A helical minibinder against a Legionella macrophage killing protein

The starting design was a 94-residue minibinder that lay with its second and third helices against a largely loop-built surface of the target, the Legionella macrophage killing protein with similarity to conjugation protein. All structures and binding outcomes described here were computed, not measured.

Target sequence: MKTMHYIRFACAISLVISSLAYDYTDRDVLSWAQQTLMETLSASYNDKPADNEAIQKKYYSAAWDQMVNFFHEKLDLIRSQQLTLHPRPLTNPVIVASGQLAGFQSWRVDQIFNIPELRANIRFSVLVINAKPDEDPPFLIESLNMQVENY

Starting design: MSEVEREVKRRKREFKELIRRFKRGEASAEEVIEFAHELYLFAVLEVGMDSGFAVNLFLDIYHAVMRVDDEALDRKAEELFGRMEFVLREKARQ

In silico complex, binder last:
Amino acid sequence: MKTMHYIRFACAISLVISSLAYDYTDRDVLSWAQQTLMETLSASYNDKPADNEAIQKKYYSAAWDQMVNFFHEKLDLIRSQQLTLHPRPLTNPVIVASGQLAGFQSWRVDQIFNIPELRANIRFSVLVINAKPDEDPPFLIESLNMQVENY
Amino acid sequence: MSEVEREVKRRKREFKELIRRFKRGEASAEEVIEFAHELYLFAVLEVGMDSGFAVNLFLDIYHAVMRVDDEALDRKAEELFGRMEFVLREKARQ
Repeated sequence: MKTMHYIRFACAISLVISSLAYDYTDRDVLSWAQQTLMETLSASYNDKPADNEAIQKKYYSAAWDQMVNFFHEKLDLIRSQQLTLHPRPLTNPVIVASGQLAGFQSWRVDQIFNIPELRANIRFSVLVINAKPDEDPPFLIESLNMQVENY
Repeated sequence: MSEVEREVKRRKREFKELIRRFKRGEASAEEVIEFAHELYLFAVLEVGMDSGFAVNLFLDIYHAVMRVDDEALDRKAEELFGRMEFVLREKARQ
């Protein structure tokens, strides 16, 4: 009896998620992903952990850890040369795949950024999911791949 | 006890049993993940848990299932229910 109630309840909740995901376009996802990456790359130079809280909340903790690792690798250079970073997109963001992750609608977004002060190009591939139904926009970066090309 | 509190207790019993079946090979990873996704929605929409925090716990559960990390699965499941119970206790005190 409880199992049957659970199954019916589960179906109803799945319908609610589908309705929320339907409210956002590919352009909304692309714009959000670009802005999030720009905010992250712009903020990392001088930010204290507490100042990063709003940006950090846009990432799954494991994805955020990858961003932290990148900045730790560059932090000595940034501080020793007193760099102010000016990241800029080199490409438009592009959805290269879409689907589902664990019941969330998902999009894989690719974009390349240049950070001239670090003499680096960064190729991002981020997995965005529609995961925060009480927020607008409801997006989260679940995972990311970074390929750093120093020049 | 409120209706939501009663529902939390029911879902806790059901998920613990599902996890036991999963560990024995009697339930699939898909079944556990589907239940966890519905728990996440319940936590956000009915209990009122912060969605950023809830989705992180859900993703922790998802990855624990996919890598067959039974200890992490137990720990994160317990954490999710504990946070729901905490949120409900805080609401009752207001």

On the binder's second helix, Ile33 and His37 covered the target's Ala102 to Phe104 loop, Tyr40 lay against target Phe104 and Pro133, and Val44 and Leu45 also met that proline. On the third helix, Val55, Phe58, Leu59 and Tyr62 formed a mostly nonpolar face, bordered by hydrogen bonds from Ser51, Asn56, Asp60 and His63. Each mutant was made from, and compared with, the best design so far, here called the template. Mutations always refer to binder residues.

The Leu59→Met mutant was predicted to bind the target worse and was not kept. Leucine had packed against target Tyr60, Ile129 and Glu142, whereas methionine lost Ile129. The branched side chain probably fitted this spot better than the flexible, linear one.

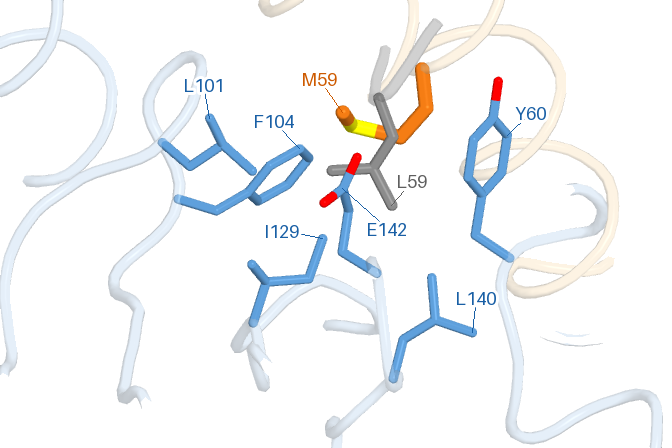
Leu59→Met, with the old side chain in gray, the new one in orange, and target residues including Tyr60, Ile129 and Glu142 in blue. Throughout, dashed lines are the polar contacts of just the one model drawn; the text counts only contacts that most of the models share.

With Arg13→Glu, the modelled hold on the target was neither tighter nor looser, and the template stood. Neither residue at this first-helix position made lasting contact with the target, which may explain why a charge reversal was tolerated.

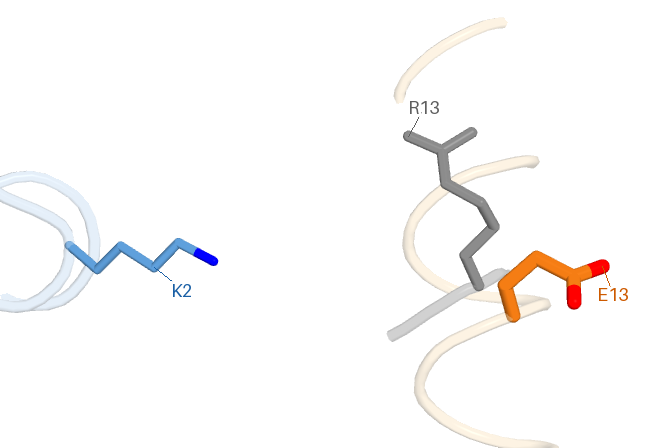
Arg13→Glu, shown with target Lys2.

Together, Phe35→His, His37→Arg, Asn56→Arg and Asp60→Glu hurt predicted binding severely and were discarded. Binder residue 37 lost target Phe104, residue 56 lost its hydrogen bond to the backbone of target Ser61, and residue 60 touched target Tyr60 without bonding to it. Residue 35 stayed off the interface. The longer side chains may have spoiled the hydrogen-bond geometry, although no single mutation could be blamed.

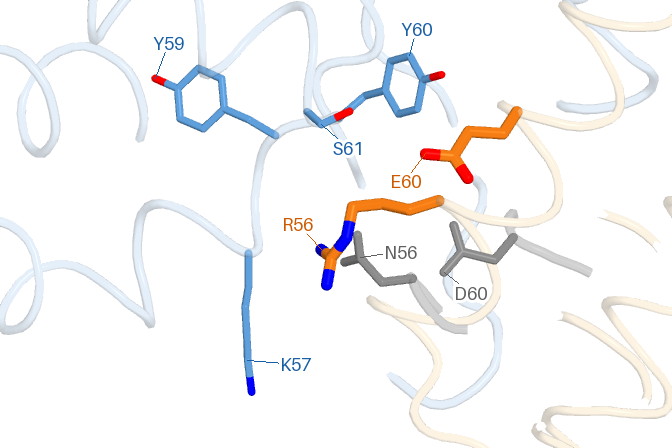
Asn56→Arg and Asp60→Glu, shown with target Lys57, Tyr59, Tyr60 and Ser61.

The Tyr40→Gly mutant was computed to be a worse binder than the template, which was retained. Tyrosine had rested on target Phe104 and Pro133 and hydrogen-bonded to the backbone of target Ala131. Glycine kept none of this, suggesting that the ring was a useful bridge between the target loops.

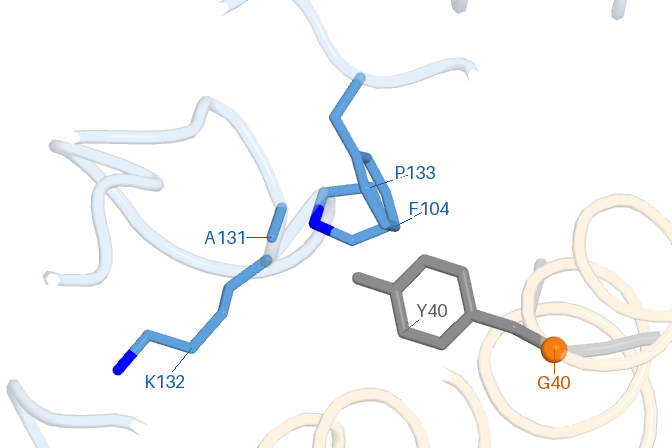
Tyr40→Gly, shown with target Phe104, Ala131, Lys132 and Pro133.

The predicted grip of the Arg11→Leu mutant neither tightened nor loosened, so it was not adopted. Neither side chain engaged the target consistently. Binder His37 lost its contact with target Gly103, at no apparent cost.

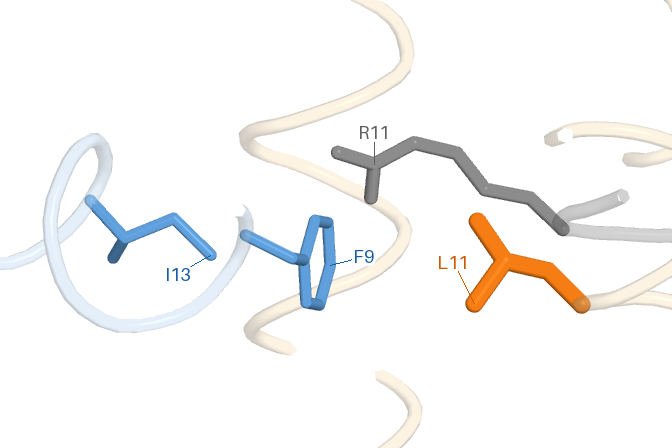
Arg11→Leu, shown with target Phe9 and Ile13.

The mutant combining Phe35→Tyr, Tyr40→His, Leu45→Phe and Tyr62→Arg was expected to bind far worse and was set aside. Binder His40 kept target Phe104 but lost Pro133 and the Ala131 bond, while binder Arg62 kept target Leu101 but lost Ala102. Residue 45 still met target Pro133, and residue 35 remained unengaged. Binder Ile33, His37 and His63 also lost interactions, so the penalty may have been spread across both helices.

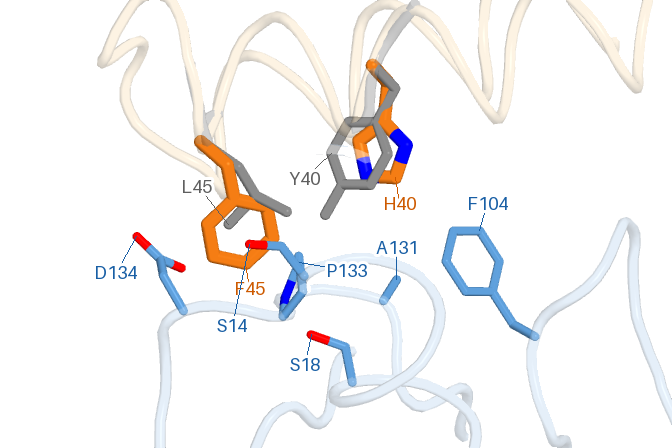
Tyr40→His and Leu45→Phe, with the old binder laid onto the new pose, shown with target Phe104, Ala131, Pro133 and Asp134.

With Gly52→Tyr, the modelled hold on the target was tighter. Glycine, early in the third helix, had only grazed target Lys132. Tyrosine packed against target Lys57 and Leu140 and hydrogen-bonded to the backbone of target Gln56 and Tyr59. Its ring apparently filled unused space while its hydroxyl reached the target's main chain, outweighing the loss of the bond between binder Ser51 and target Glu135. This mutant became the template.

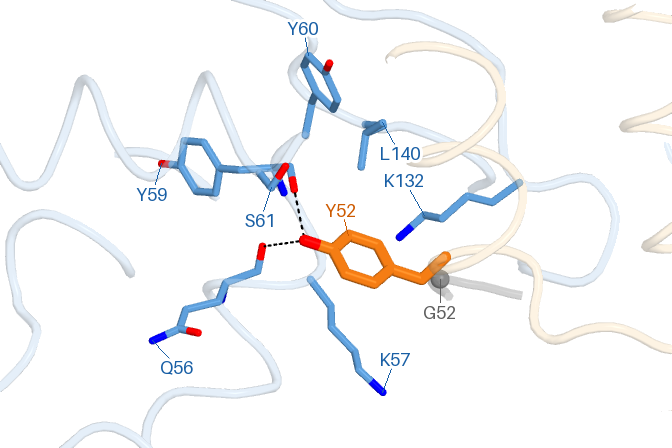
Gly52→Tyr, shown with target Gln56, Lys57, Tyr59, Lys132 and Leu140.

Tyr40→Phe helped predicted binding and was carried forward alongside Tyr52. In the template, Tyr40 had touched target Phe104 and bonded to the backbone of target Ala131. Phenylalanine gave up that bond but packed on both Phe104 and Pro133 of the target. Binder Ser51 regained target Glu135, and binder Phe42 picked up target Phe9. Burying a hydroxyl costs its interactions with water, and the backbone bond may not have repaid that cost.

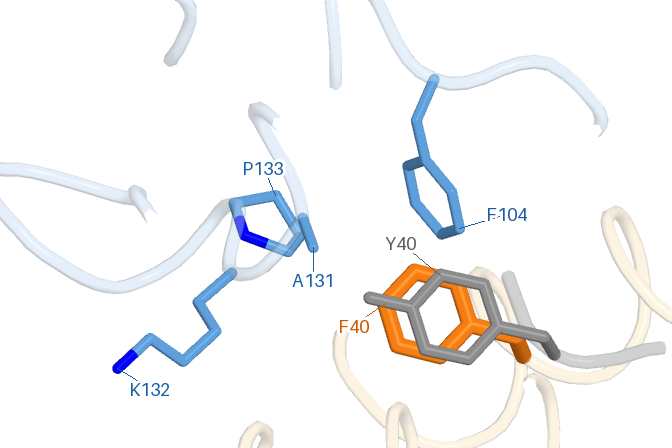
Tyr40→Phe, shown with target Phe104, Ala131, Lys132 and Pro133.

The mutant carrying Arg10→Thr, Val44→Tyr, Ser51→Tyr and Tyr52→Gln was computed to be a far worse binder than the template and was dropped. Residue 51 exchanged its bonds to target Asp134 and Glu135 for contacts along target Ala131 to Pro133. Residues 44 and 52 made new hydrogen bonds, but 52 lost target Leu140, and residue 10 stayed out of contact. The binder shifted, with its Ile33, His37 and Phe40 each losing packing. The added bulk may have displaced the second helix, though the individual effects were not separated.

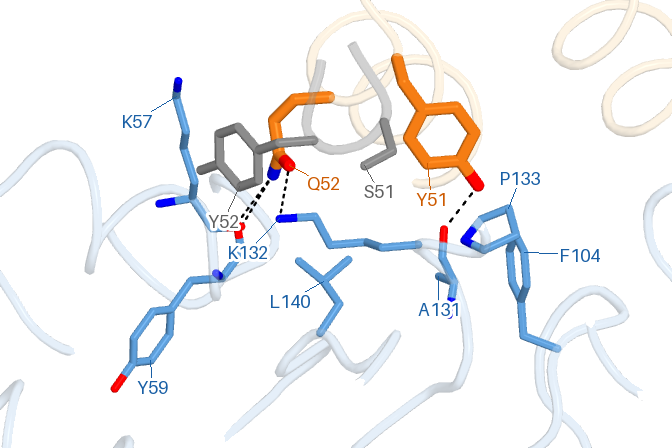
Tyr52→Gln and Ser51→Tyr, shown with target Lys57, Tyr59, Ala131, Lys132, Pro133 and Leu140.

The predicted grip of the Ile33→Thr mutant was about the same, and the template stayed. The smaller, more polar threonine lost target Ala102, and binder Phe42 came away from target Phe9. Both contacts therefore seemed dispensable.

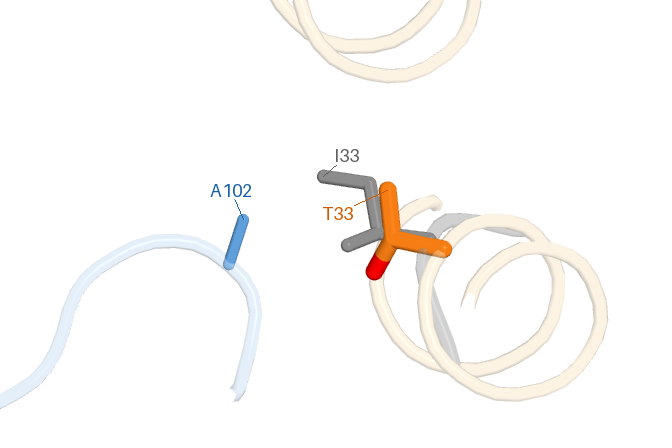
Ile33→Thr, shown with target Ala102.

The Glu14→Leu mutant was expected to bind about equally well and was not kept. This first-helix position had no persistent target partner with either residue. The contact between binder Phe42 and target Phe9 again disappeared without evident effect.

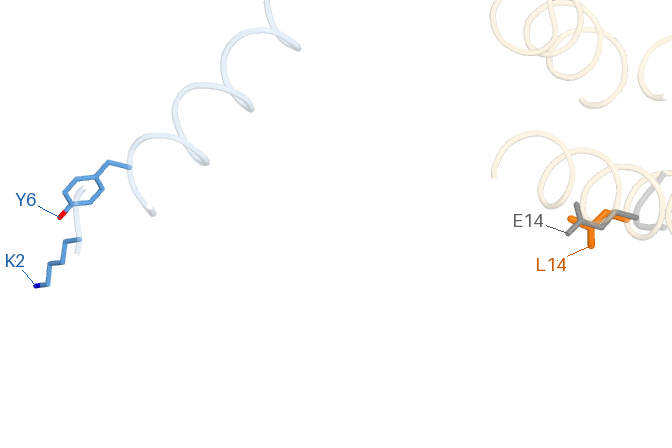
Glu14→Leu, shown with target Lys2 and Tyr6.

With Arg11→Lys, the modelled hold was neither tighter nor looser, leaving the template in place. Lysine preserved the positive charge but lost arginine's faint touch on target Phe9, which binder Phe42 also released.

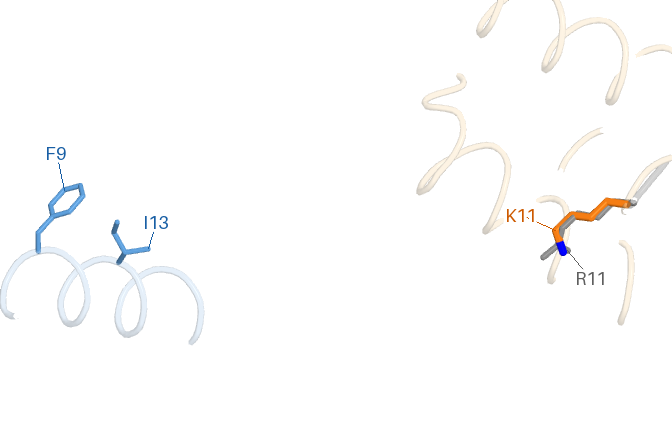
Arg11→Lys, shown with target Phe9 and Ile13.

Phe40→His hurt predicted binding and was rejected. Where phenylalanine had packed on target Phe104 and Pro133, histidine only brushed Phe104. Binder Phe42, Val44 and Ser51 also lost packing on target Phe9, Asp134 and Lys132, respectively. The smaller, more polar ring was probably a poor match for this hydrophobic site.

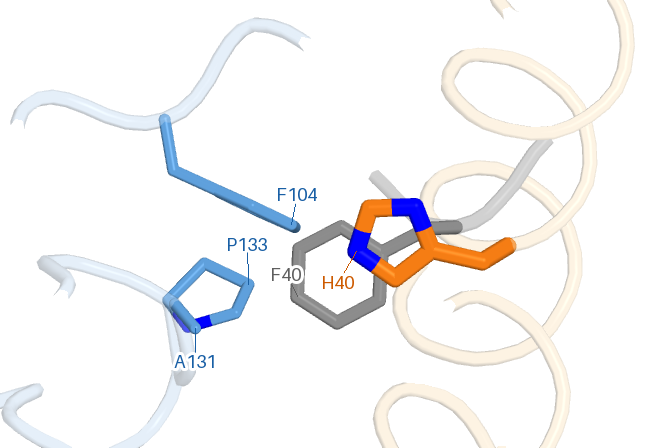
Phe40→His, shown with target Phe104, Ala131 and Pro133.

The Arg11→Gln mutant was computed to be about as good a binder as the template and did not replace it. Only the marginal contact with target Phe9 was lost. With leucine, lysine and glutamine all tolerated, position 11 appeared to contribute little.

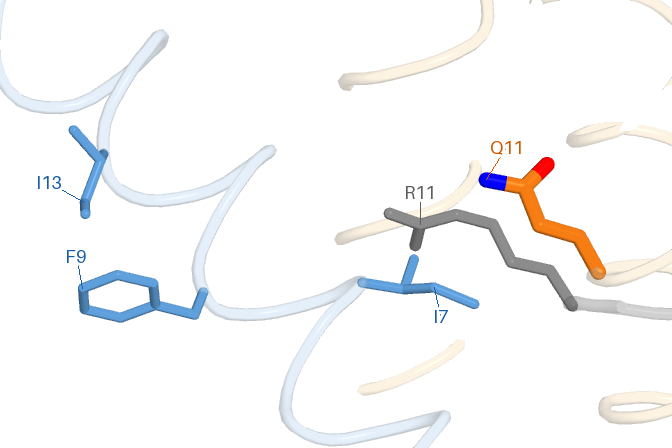
Arg11→Gln, shown with target Ile7, Phe9 and Ile13.

The predicted grip of the mutant with Arg10→His, Arg11→Ser, Phe40→Glu and Leu41→Ile loosened greatly, and it was discarded. Binder Glu40 merely skimmed target Phe104, Ala131 and Pro133, and binder Ser51 and Val55 lost packing on target Lys132 and Phe104, respectively. Residues 10 and 11 made little or no contact. New packing near the target's N-terminus, including binder Ile41 on target Ile13 and Ile17, did not compensate. A charge at the hydrophobic position 40 was a plausible cause, but it was not tested alone.

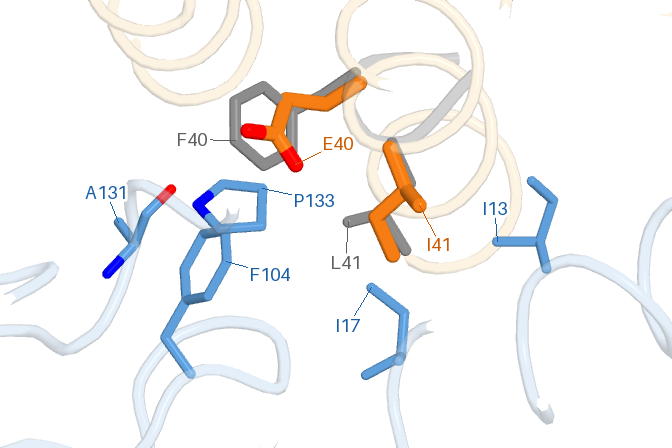
Phe40→Glu and Leu41→Ile, shown with target Ile13, Ile17, Phe104, Ala131 and Pro133.

The mutant combining Phe40→Tyr, Glu46→Lys, Tyr52→Glu and Asn56→Tyr was expected to bind far worse and was not retained. Binder Glu52 kept only target Lys57, losing the backbone bonds and target Leu140. Binder Tyr56 took up similar contacts but lost its bonds to target Ser61. Residue 46 left target Phe9 and Ile13, and binder Tyr62 left target Leu101. Restoring Tyr40 reversed an earlier gain and probably explained part of the decline, while the shares of the other mutations remained unresolved.

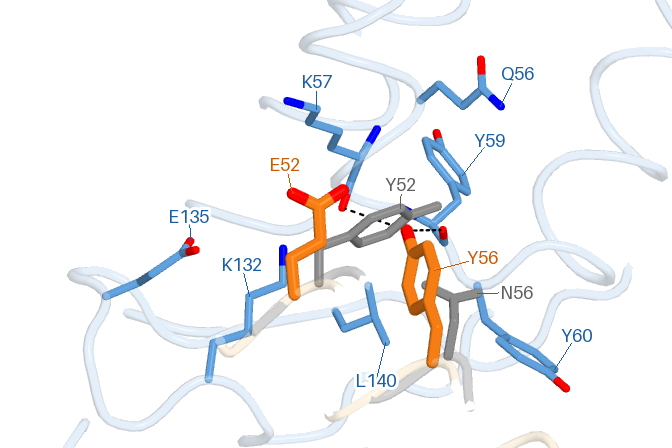
Asn56→Tyr and Tyr52→Glu, shown with target Gln56, Lys57, Tyr59, Tyr60 and Leu140.

With Phe42→Val, Asn56→Trp, Asp60→Met and Tyr62→Val, the modelled hold was far looser, and the template stood. The mutant could not be placed reliably on the target, so its contacts were unknown. In the template, Asn56 and Asp60 had hydrogen-bonded to target Ser61 and Tyr60, respectively, while binder Tyr62 had covered target Leu101 and Ala102 and binder Phe42 had met target Phe9. Replacing the polar pair while shrinking the aromatic residues may have removed too much complementarity at once.

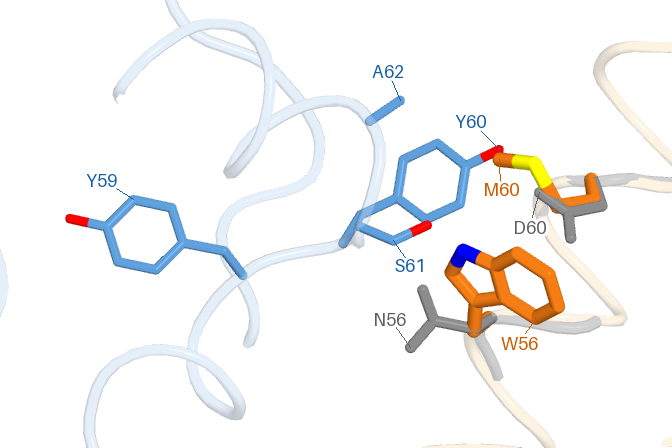
Asn56→Trp and Asp60→Met, with the mutant laid onto the template's pose, shown with target Tyr59, Tyr60, Ser61 and Ala62.

Together, Ile33→Thr, Ala36→Gly, Glu38→Pro and Met49→Val helped predicted binding and were adopted. Thr33 touched target Ala102 as isoleucine had, and the other mutated positions stayed clear of the target. Elsewhere, binder His37 gained a hydrogen bond to the backbone of target Ala102, binder Leu41 and Leu45 gained packing on target Pro133, and binder Phe42 lost target Phe9. Glycine and proline usually destabilize helices, but here they may have let the second helix settle differently. The mutated residues' own contacts did not explain the gain, and Ile33→Thr alone had been neutral.

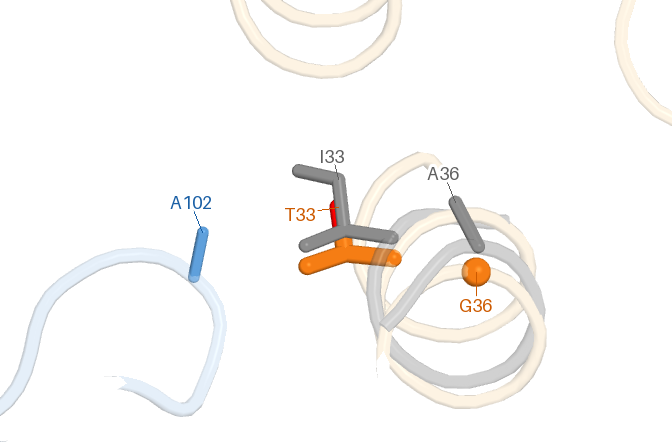
Ile33→Thr and Ala36→Gly, with the old binder laid onto the new pose, shown with target Ala102.

This mutant was the best design overall, carrying Ile33→Thr, Ala36→Gly, Glu38→Pro, Tyr40→Phe, Met49→Val and Gly52→Tyr. It was predicted to bind far better than the starting design, and its interface was modelled with confidence.

Final design: MSEVEREVKRRKREFKELIRRFKRGEASAEEVTEFGHPLFLFAVLEVGVDSYFAVNLFLDIYHAVMRVDDEALDRKAEELFGRMEFVLREKARQ

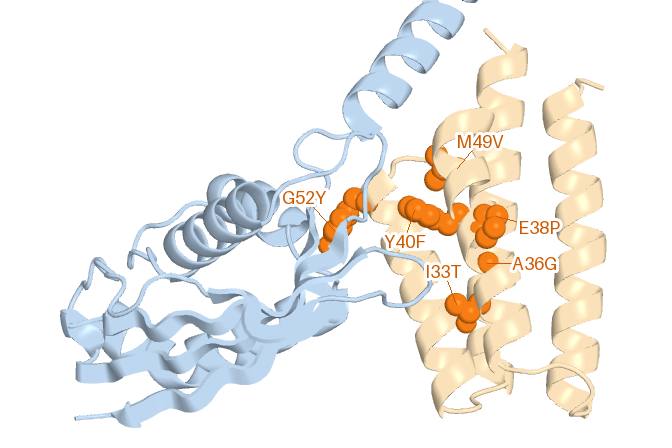
The whole final complex, with the target in pale blue, the binder in pale orange, and side chains that differ from the start as orange spheres.

Overall, the predictions favored hydrophobic packing from the binder's second and third helices, edged by hydrogen bonds. The clearest preferences were for a nonpolar aromatic ring at binder position 40, against target Phe104 and Pro133, and a tyrosine at 52, reaching target Leu140 and the backbone of target Gln56 and Tyr59. At position 59, against target Ile129, leucine was preferred to methionine. Binder His37, Val55, Phe58 and Tyr62 covered the target's Leu101 to Phe104 loop, and aliphatic residues at 41, 44 and 45 surrounded target Pro133. Compact polar side chains at 51, 56, 60 and 63 bonded to target Asp134, Glu135, Ser61, Tyr60 and Glu142, although none of these supporting positions was varied alone.

The predictions disfavored glycine or histidine at position 40, as well as combinations that put a charge there, enlarged the polar residues at 51, 56 or 60, or removed the tyrosines at 52 or 62. Single mutations on the first helix, and contact with target Phe9, made little computed difference.